Substitutions in a nanobody against lumazine synthase

The target is 6,7-dimethyl-8-ribityllumazine synthase from Verrucomicrobiota, an enzyme of riboflavin biosynthesis. Its site consists of a helix face, the neighboring β-strand and nearby loops.

Target sequence: MSSAQPIRPRMVGKATFSFALVASQYNQEYVQGLVTHAHQELNELEPGCTATLVWAPGAFEIPLLAKLVAEKKKYNAILALGVVLQGATAHADLIGRAVTDSLQRISLEYSVPVINEVLLLQNEDQARQRCLELELNRGIEAARAAVSSARTVREIVSKL

Starting binder, a 125-residue nanobody: QVQLVESGGGSVQAGGSLRLSCVASGDISRIQTFGWFRQAPGKEREGVAALNTGDGRTYYADSVKGRFTVSLDNAKNTVYLQMNSLKPEDTALYYCAASRLHQIGGIPGQIFDYWGQGTQVTVSA

The predicted pose of the binder on its target:
């Protein structure tokens, strides 16, 4: 996992954006950290934006809910937020791959950025570092990626 | 910046009623959810009720369902918590909260950006 955070996009004040956060209930303390930090960063980067939070029962259900959200065609980016703590088995990896593949297909099908921060983490120390603490917070990274992608899509579409 | 000011707290006997008010001011046009939280002595803060400003949908904690009602007066930018059939265990410091996050789902789990100072509710046996 990269230790570098995405470059913080420049503040752009005119256009409004709508974001959806689809978050897993499993490991909810850590996922709430992702949601809180992502929401705060979205508000700082795009003060006029709106954001909608939808809780999924678990990481495996995130793609279904993301698809339903994408079908509304009212969101400029979708943030998938989750924490899966890896065990000794390959089952966590299979869930991660299925979620990643499904989210990419949804993004292409509906022409909407889907930011994948369904995290496969080894232990709770890593979850605290990535979800609750500020320095390498994946919620902050998700927000920056969502804003950058939403702006890029809007710019490109306007020029086509 | 959003400011939230609660009022209406006080002392009542068990079985009584109180209505809390929360006046919202500042940059409130983008507030999507209002909520009420409470914190009893020695306990963690817990969600009590929430209201989505767009569709008017309300949510309640199981412990207060049927007894408490949250409502919004848009003209006055005031959120109310009507508390009926009060019990000693309802004694707590009650906080108004607001978020720019539109949240689909019930209590608990809702997340808020702005908080009031709190108003005390005391219910005697």
């Amino acid at each position: 996992m990269s230790s570098a955070q995405p470059i913080r996009p420049r503040m752009v004040g005119k256009a409004t954006f709508s974001f959806a956060l689809v978050a897993s209930q499993y490991n909810q303390e850590y996922v709430q950290g992702l949601v809180t930090h992502a929401h705060q960063e979205l508000n700082e980067l795009e003060p006029g934006c709106t954001a909608t939070l939808v809780w999924a029962p678990g990481a495996f259900e995130i793609p279904l809910l993301a698809k339903l959200v994408a079908e509304k065609k009212k969101y400029n980016a979708i943030l998938a937020l989750g924490v899966v703590l890896q065990g000794a088995t390959a089952h966590a990896d299979l869930i991660g791959r299925a979620v990643t593949d499904s989210l990419q297909r949804i993004s292409l099908e509906y022409s909407v950025p889907v930011i994948n921060e369904v995290l496969l983490l080894q232990n709770e120390d890593q979850a605290r570092q990535r979800c609750l603490e500020l320095e390498l917070n994946r919620g902050i990274e998700a927000a920056r990626a969502a804003v950058s992608s939403a702006r890029t899509v809007r710019e490109i579409v306007s020029k086509l | 910046q959003v400011q939230l000011v609660e009022s209406g707290g006080g002392s009542v006997q068990a079985g009584g009623s109180l209505r809390l008010s929360c006046v919202a001011s500042g940059d409130i046009s983008r507030i999507q959810t209002f909520g009420w939280f409470r914190q009893a002595p020695g306990k963690e803060r817990e969600g009590v009720a929430a209201l989505n400003t767009g569709d008017g949908r309300t949510y309640y904690a199981d412990s207060v369902k049927g007894r408490f009602t949250v409502s919004l007066d848009n003209a006055k930018n005031t959120v109310y918590l009507q508390m009926n059939s009060l019990k000693p265990e309802d004694t707590a410091l009650y906080y108004c909260a607001a978020s720019r996050l539109h949240q689909i789902g019930g209590i608990p789990g809702q997340i808020f950006d702005y908080w009031g100072q709190g108003t005390q509710v005391t219910v005697s046996a």

Numbering is sequential along each chain, with no antibody scheme applied. Every structure and change in binding here is computed, and none is measured.

The starting binder relies mostly on CDR3, where H102 and I104 form backbone hydrogen bonds with the target strand at A51 and L53. Each trial is compared with the parent, the best design up to that point.

Trial 1. How does Q103I+P108Y affect the binder's affinity for the target? Prediction: affinity increases. In CDR3, I103 rests against target L53 as the glutamine did. P108 had no lasting contact, whereas Y108 hydrogen-bonds to target Q25 and lies against target Q28, Q32 and W55. Binder I104 adds backbone pairing with target W55, although binder R30 leaves target G48. The tyrosine's new contacts plausibly help, but neither substitution is tested alone. This variant becomes the parent.

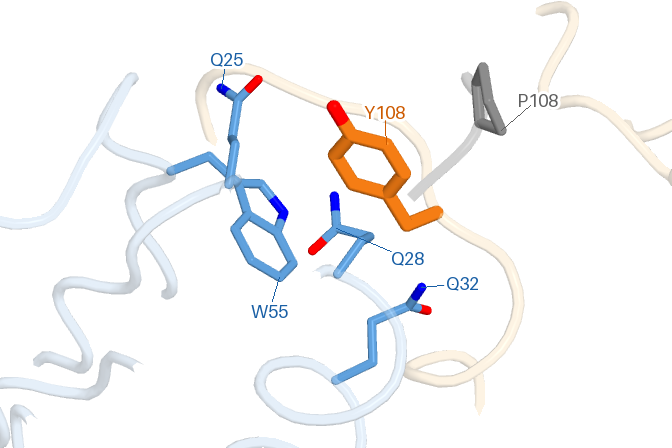
P108Y beside target Q25, Q28, Q32 and W55, with the old side chain gray, the new one orange and target residues blue. The close-ups each come from a single predicted structure, whose polar contacts are dashed; the discussion ignores those that don't recur across predictions.

Trial 2. Is the I103L+I104M variant worse at binding than the parent? Prediction: yes, worse. The pose shifts and L103 only grazes target L53. M104 keeps the side-chain contacts with target T52 and V54 but loses the backbone pairing with W55. Both substitutions remove β-branching, which favors an extended backbone, so the loop may fit the target strand less well.

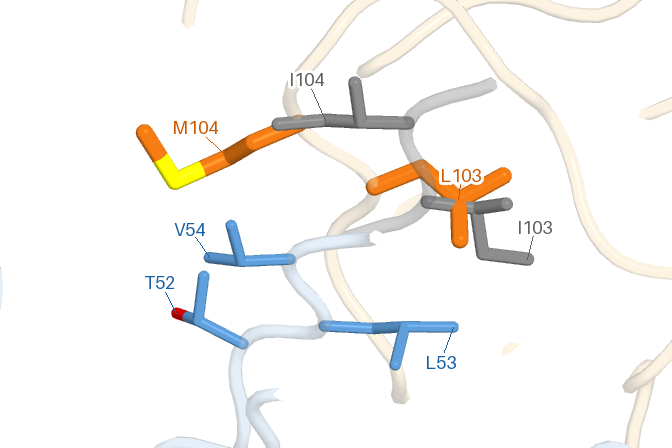
I103L+I104M near target T52, L53 and V54, with the old binder laid onto the new pose.

Trial 3. True or false: relative to the parent, would L101Y favor binding? Prediction: false; it would disfavor binding. L101, in CDR3, sits between helix and strand against target H39, A51 and L53. Tyrosine reaches target L21 and hydrogen-bonds to H39 but gives up L53, while binder Y108 loses its bond to target Q25. The ring may be too bulky to leave the loop seated as before.

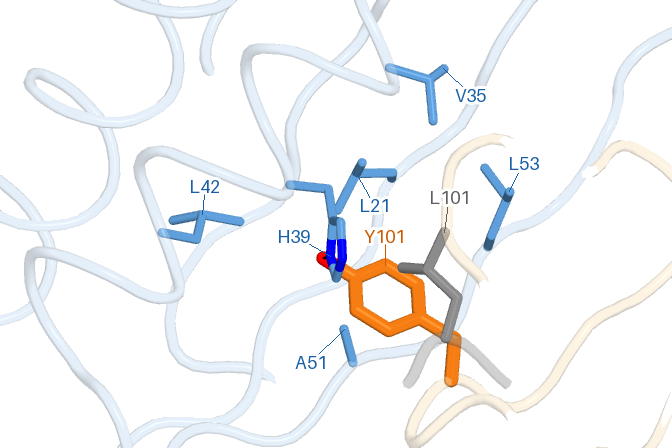
L101Y among target L21, H39, A51 and L53.

Trial 4. What would you expect from S99T+I103Y? Prediction: weaker binding, likely. T99, early in CDR3, brushes target H39, where serine had no regular contact. Y103 spreads from target L53 onto W55, but its neighbor I104 loses its backbone bonds to those residues. The added contact seems to come at the cost of strand pairing.

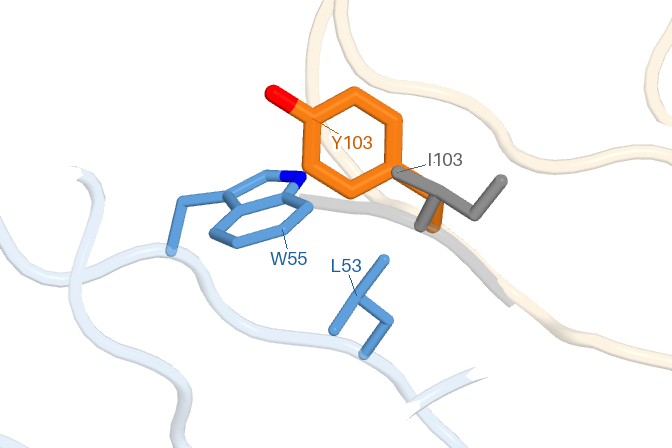
I103Y beside target L53 and W55.

Trial 5. What does L101F do to affinity? Prediction: affinity decreases. Like tyrosine, phenylalanine touches target L21, H39 and A51 and loses leucine's contact with L53. Since it has no hydroxyl, the ring itself is the likely difficulty in both variants.

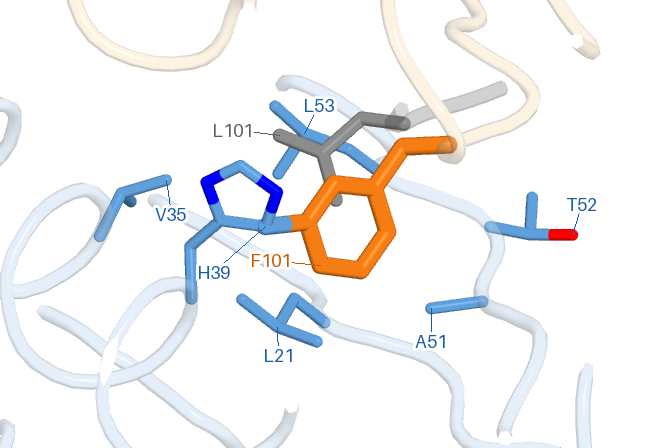
L101F among target L21, H39, A51 and L53.

Trial 6. Does L101F+I104K bind worse than the parent? Prediction: yes, far worse. The complex cannot be modelled reliably, so new contacts are unknown. L101F alone costs less, which suggests that lysine adds to the damage, perhaps by putting a flexible, charged chain where isoleucine lay against target T52 and V54.

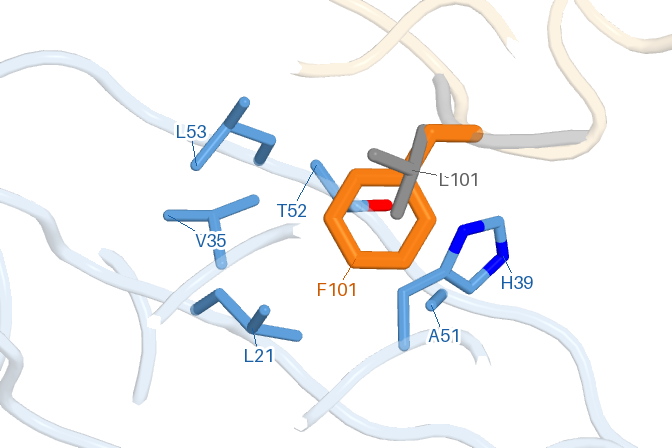
L101F near target H39, A51 and L53, with the variant laid onto the parent's pose.

Trial 7. True or false: would L101V+G105L favor binding? Prediction: false; it would strongly disfavor binding. V101 retains leucine's partners and adds target T52, and L105 skims target Q25 and W55 much as glycine did. Binder Y108 and Q110 lose hydrogen bonds to target Q25 and Q32, but the contacts do not explain so large a drop. Valine may be too short, or the loop may need glycine's flexibility.

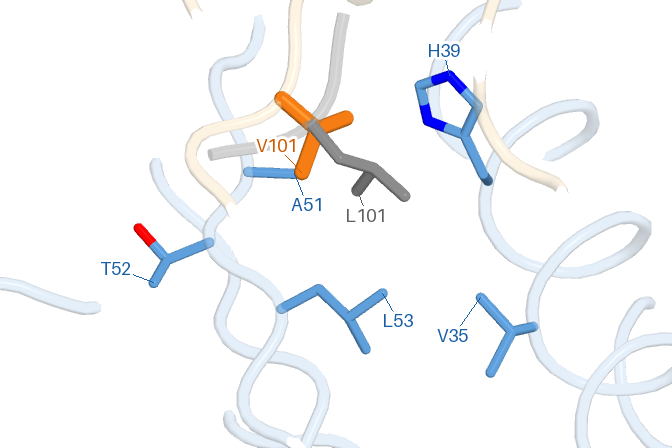
L101V beside target H39, A51, T52 and L53.

Trial 8. What would you expect if I104V were applied? Prediction: roughly unchanged binding. Valine gives up target T52 but keeps V54 and the backbone bonds with L53 and W55. Alongside the methionine and lysine variants, this suggests that a β-branched hydrophobic shape matters more here than reach.

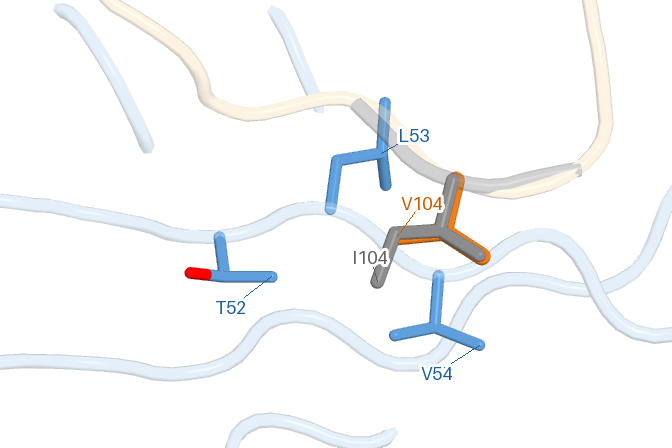
I104V beside target T52, L53 and V54.

Trial 9. How does Q32S, in the binder's CDR1, change affinity? Prediction: no discernible effect. The glutamine hydrogen-bonds to the backbone of target A51, and the shorter serine holds no contact. Binder R30 regains target G48, so the lost bond may be either minor or compensated.

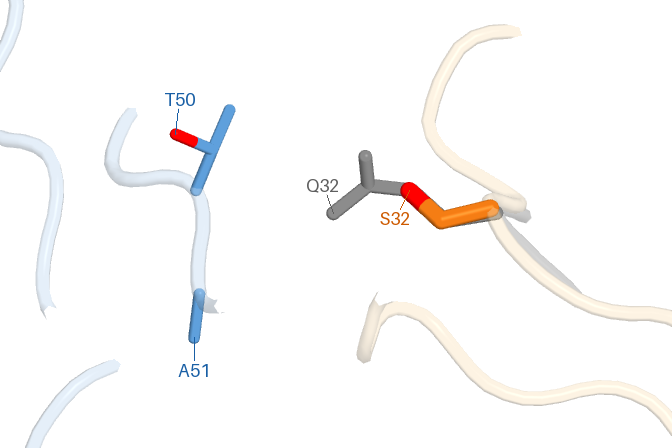
Binder Q32S near target T50 and A51.

Trial 10. Is D113Y worse at binding than the parent? Prediction: no, they are comparable. Late in CDR3, aspartate scarcely meets target H39, while tyrosine lies against it and hydrogen-bonds to it. The closer contact brings no evident benefit.

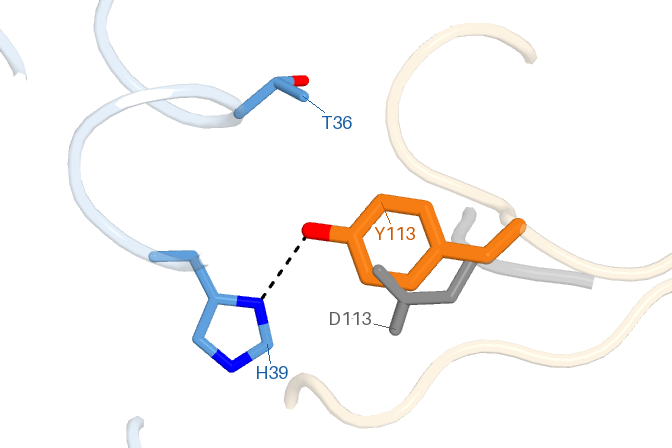
D113Y near target T36 and H39.

Trial 11. True or false: would S99E+I103T favor binding? Prediction: false; it would greatly disfavor binding. No dependable arrangement of the complex emerges. Threonine keeps β-branching but offers target L53 less hydrophobic surface, and glutamate adds charge where serine had no stable contact. Either could be responsible.

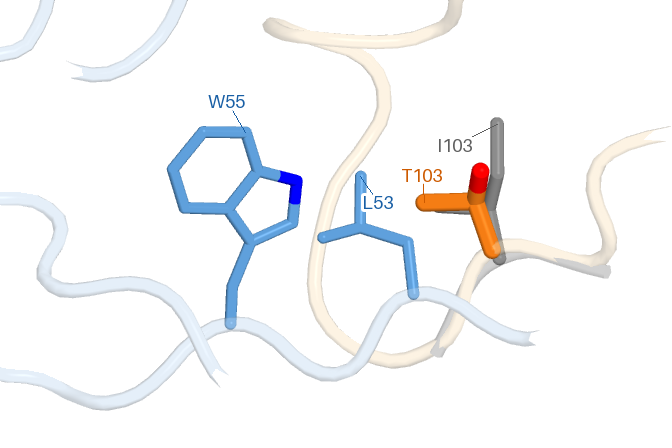
I103T near target L53 and W55.

Trial 12. What would you expect from Y108H+I111Y? Prediction: about the same binding. H108 keeps only target W55, losing Q25, Q28 and Q32. Further along CDR3, Y111 retains isoleucine's contacts with target Q32, V35 and W55 and adds L53. Binder I104 also loses its pairing with target W55. Gains and losses may cancel, or each may be small.

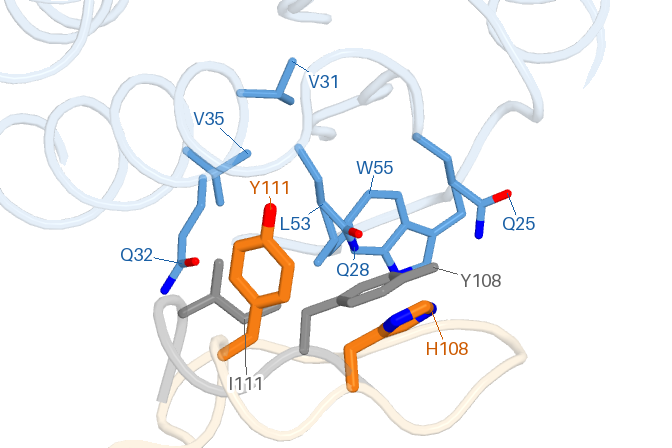
Y108H+I111Y among target Q25, Q28, Q32, V35, L53 and W55.

Trial 13. What effect does L101P have on affinity? Prediction: affinity decreases sharply. The variant has no trustworthy bound structure. Proline lacks leucine's reach toward target H39, A51 and L53, and it constrains the backbone just before binder H102, which may disrupt pairing with the target strand.

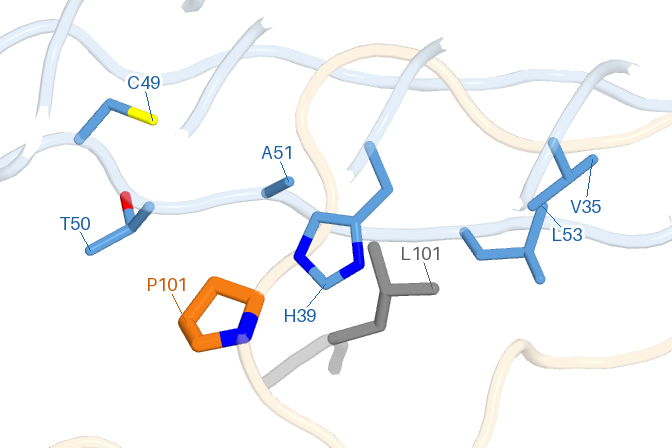
L101P near target H39, A51 and L53, with the variant laid onto the parent's pose.

Trial 14. Does I103F bind worse than the parent? Prediction: yes, worse. Phenylalanine keeps target L53 and extends onto W55, while binder I104 loses its backbone bond with W55 and binder Y108 loses target Q25 and W55. As with tyrosine in trial 4, a ring here appears to displace its neighbors' contacts.

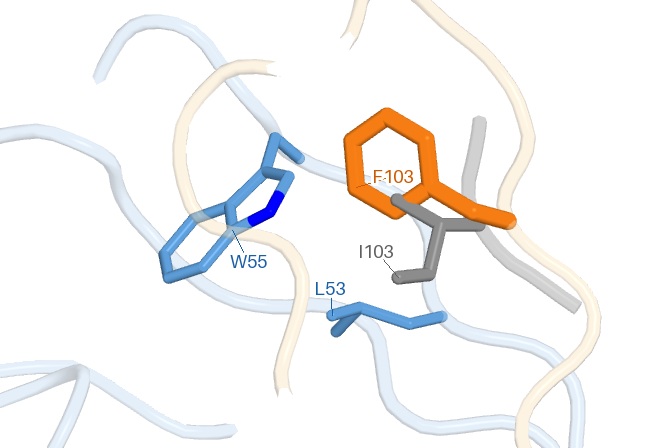
I103F beside target L53 and W55.

Trial 15. True or false: would S99N favor binding? Prediction: false; binding would be essentially unaffected. Asparagine comes just within reach of target H39, which serine did not regularly touch, and binder Q110 slips off target Q32. This marginal position seems to accept a modest, neutral side chain.

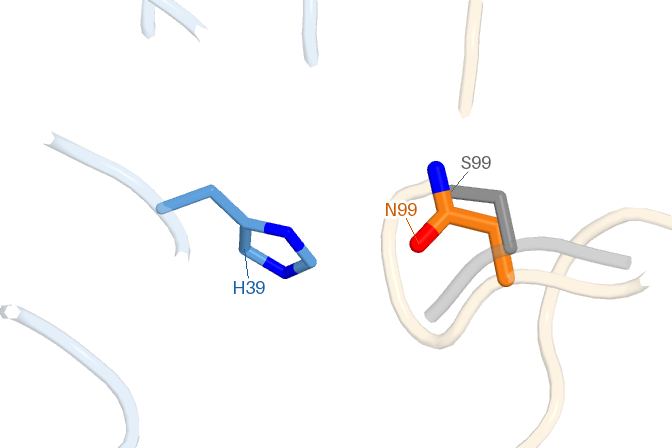
S99N near target H39.

Trial 16. What would you expect if I111D were applied? Prediction: much stronger binding. Isoleucine made nonpolar contact with target Q32, V35 and W55. Aspartate leaves V35, lies against L53 and W55, and hydrogen-bonds to Q32 and W55, while binder Q110 loses its backbone bond to target Q32. The glutamine amide and tryptophan ring NH are both donors, so a short carboxylate plausibly satisfies groups that isoleucine could only cover. This variant becomes the parent.

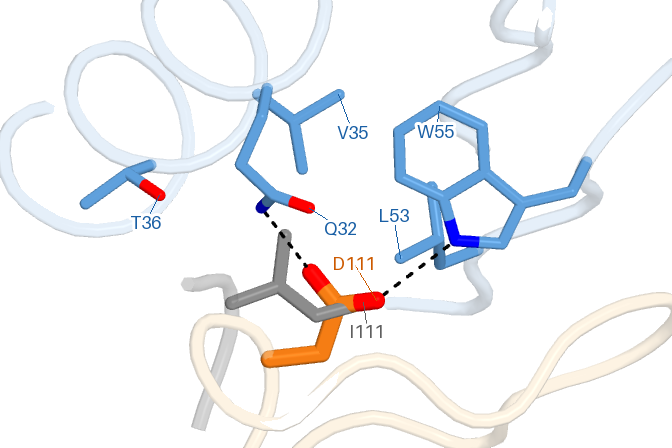
I111D among target Q32, V35, L53 and W55.

Trial 17. How does R57S affect affinity? Prediction: no noticeable change. Neither arginine nor serine at this CDR2 position stays in contact with the target, which probably explains why removing the charge matters so little.

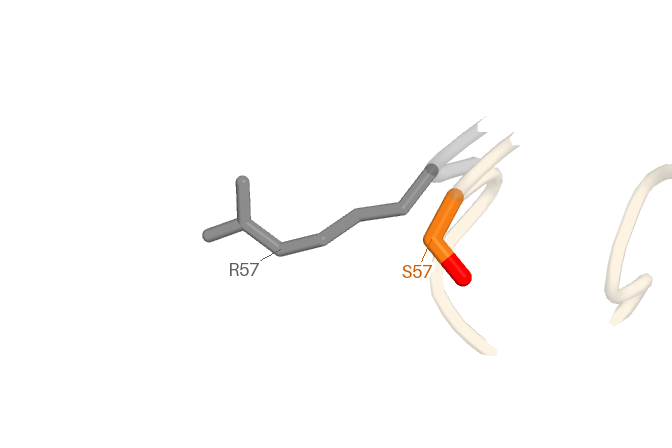
R57S, with no target residue close enough to be drawn.

Trial 18. Is R30K worse at binding than the parent? Prediction: no, they are comparable. In this parent, R30 of CDR1 hydrogen-bonds to the backbone of target P47 and C49. Lysine keeps the charge but no lasting contact, so these peripheral bonds appear to contribute little.

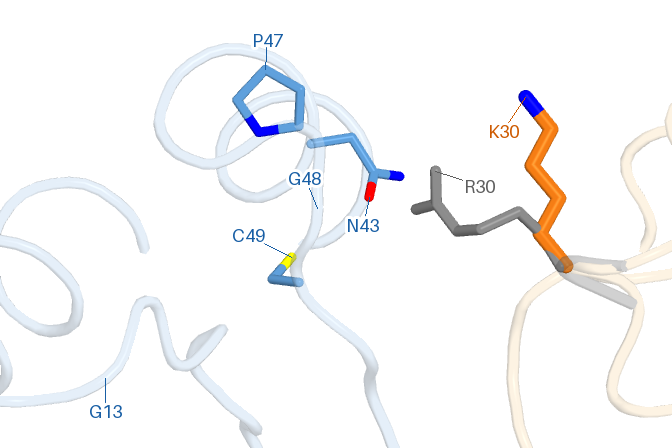
R30K near target P47, G48 and C49.

The best design overall is that of trial 16. It carries Q103I+P108Y+I111D and is predicted to bind far better than the starting nanobody, with a confidently modelled interface.

Final sequence: QVQLVESGGGSVQAGGSLRLSCVASGDISRIQTFGWFRQAPGKEREGVAALNTGDGRTYYADSVKGRFTVSLDNAKNTVYLQMNSLKPEDTALYYCAASRLHIIGGIYGQDFDYWGQGTQVTVSA

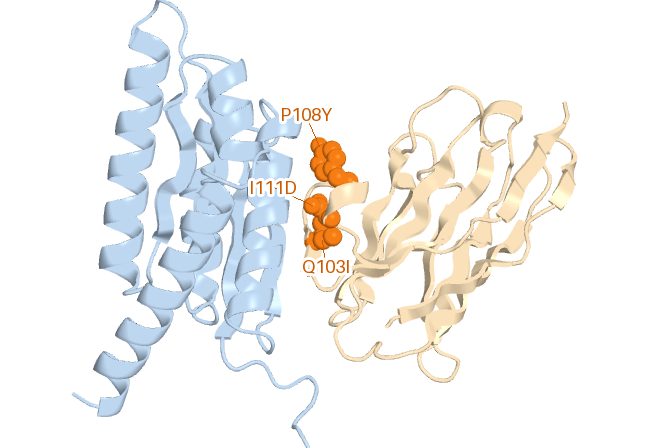
The whole final complex, with the target pale blue, the binder pale orange and the side chains that differ from the start as orange spheres.

The predictions favor a CDR3 that runs along the target strand, with binder H102 and I104 pairing through their backbones with target A51, L53 and W55. At binder position 101 they favor leucine, against target H39, A51 and L53; aromatic rings and proline fare worse. Position 104 suits isoleucine or valine, against target V54. At 103, isoleucine is preferred to phenylalanine, although it is not among the final design's main contacts. The paired substitutions that include leucine, tyrosine or threonine at 103, methionine or lysine at 104, or leucine at 105 are also disfavored, with individual blame uncertain.

Around target Q32 and W55, the predictions favor a short hydrogen-bond acceptor: aspartate at binder 111 gives the clearest gain from a single substitution. Tyrosine at 108, reaching target Q25, Q28 and W55, is worth keeping, though its own contribution is not isolated. The single substitutions tried at binder 30, 32, 57, 99 and 113 change little. Above all, the predictions argue against bulky rings at 101 and 103, whose added contacts come with losses elsewhere along CDR3.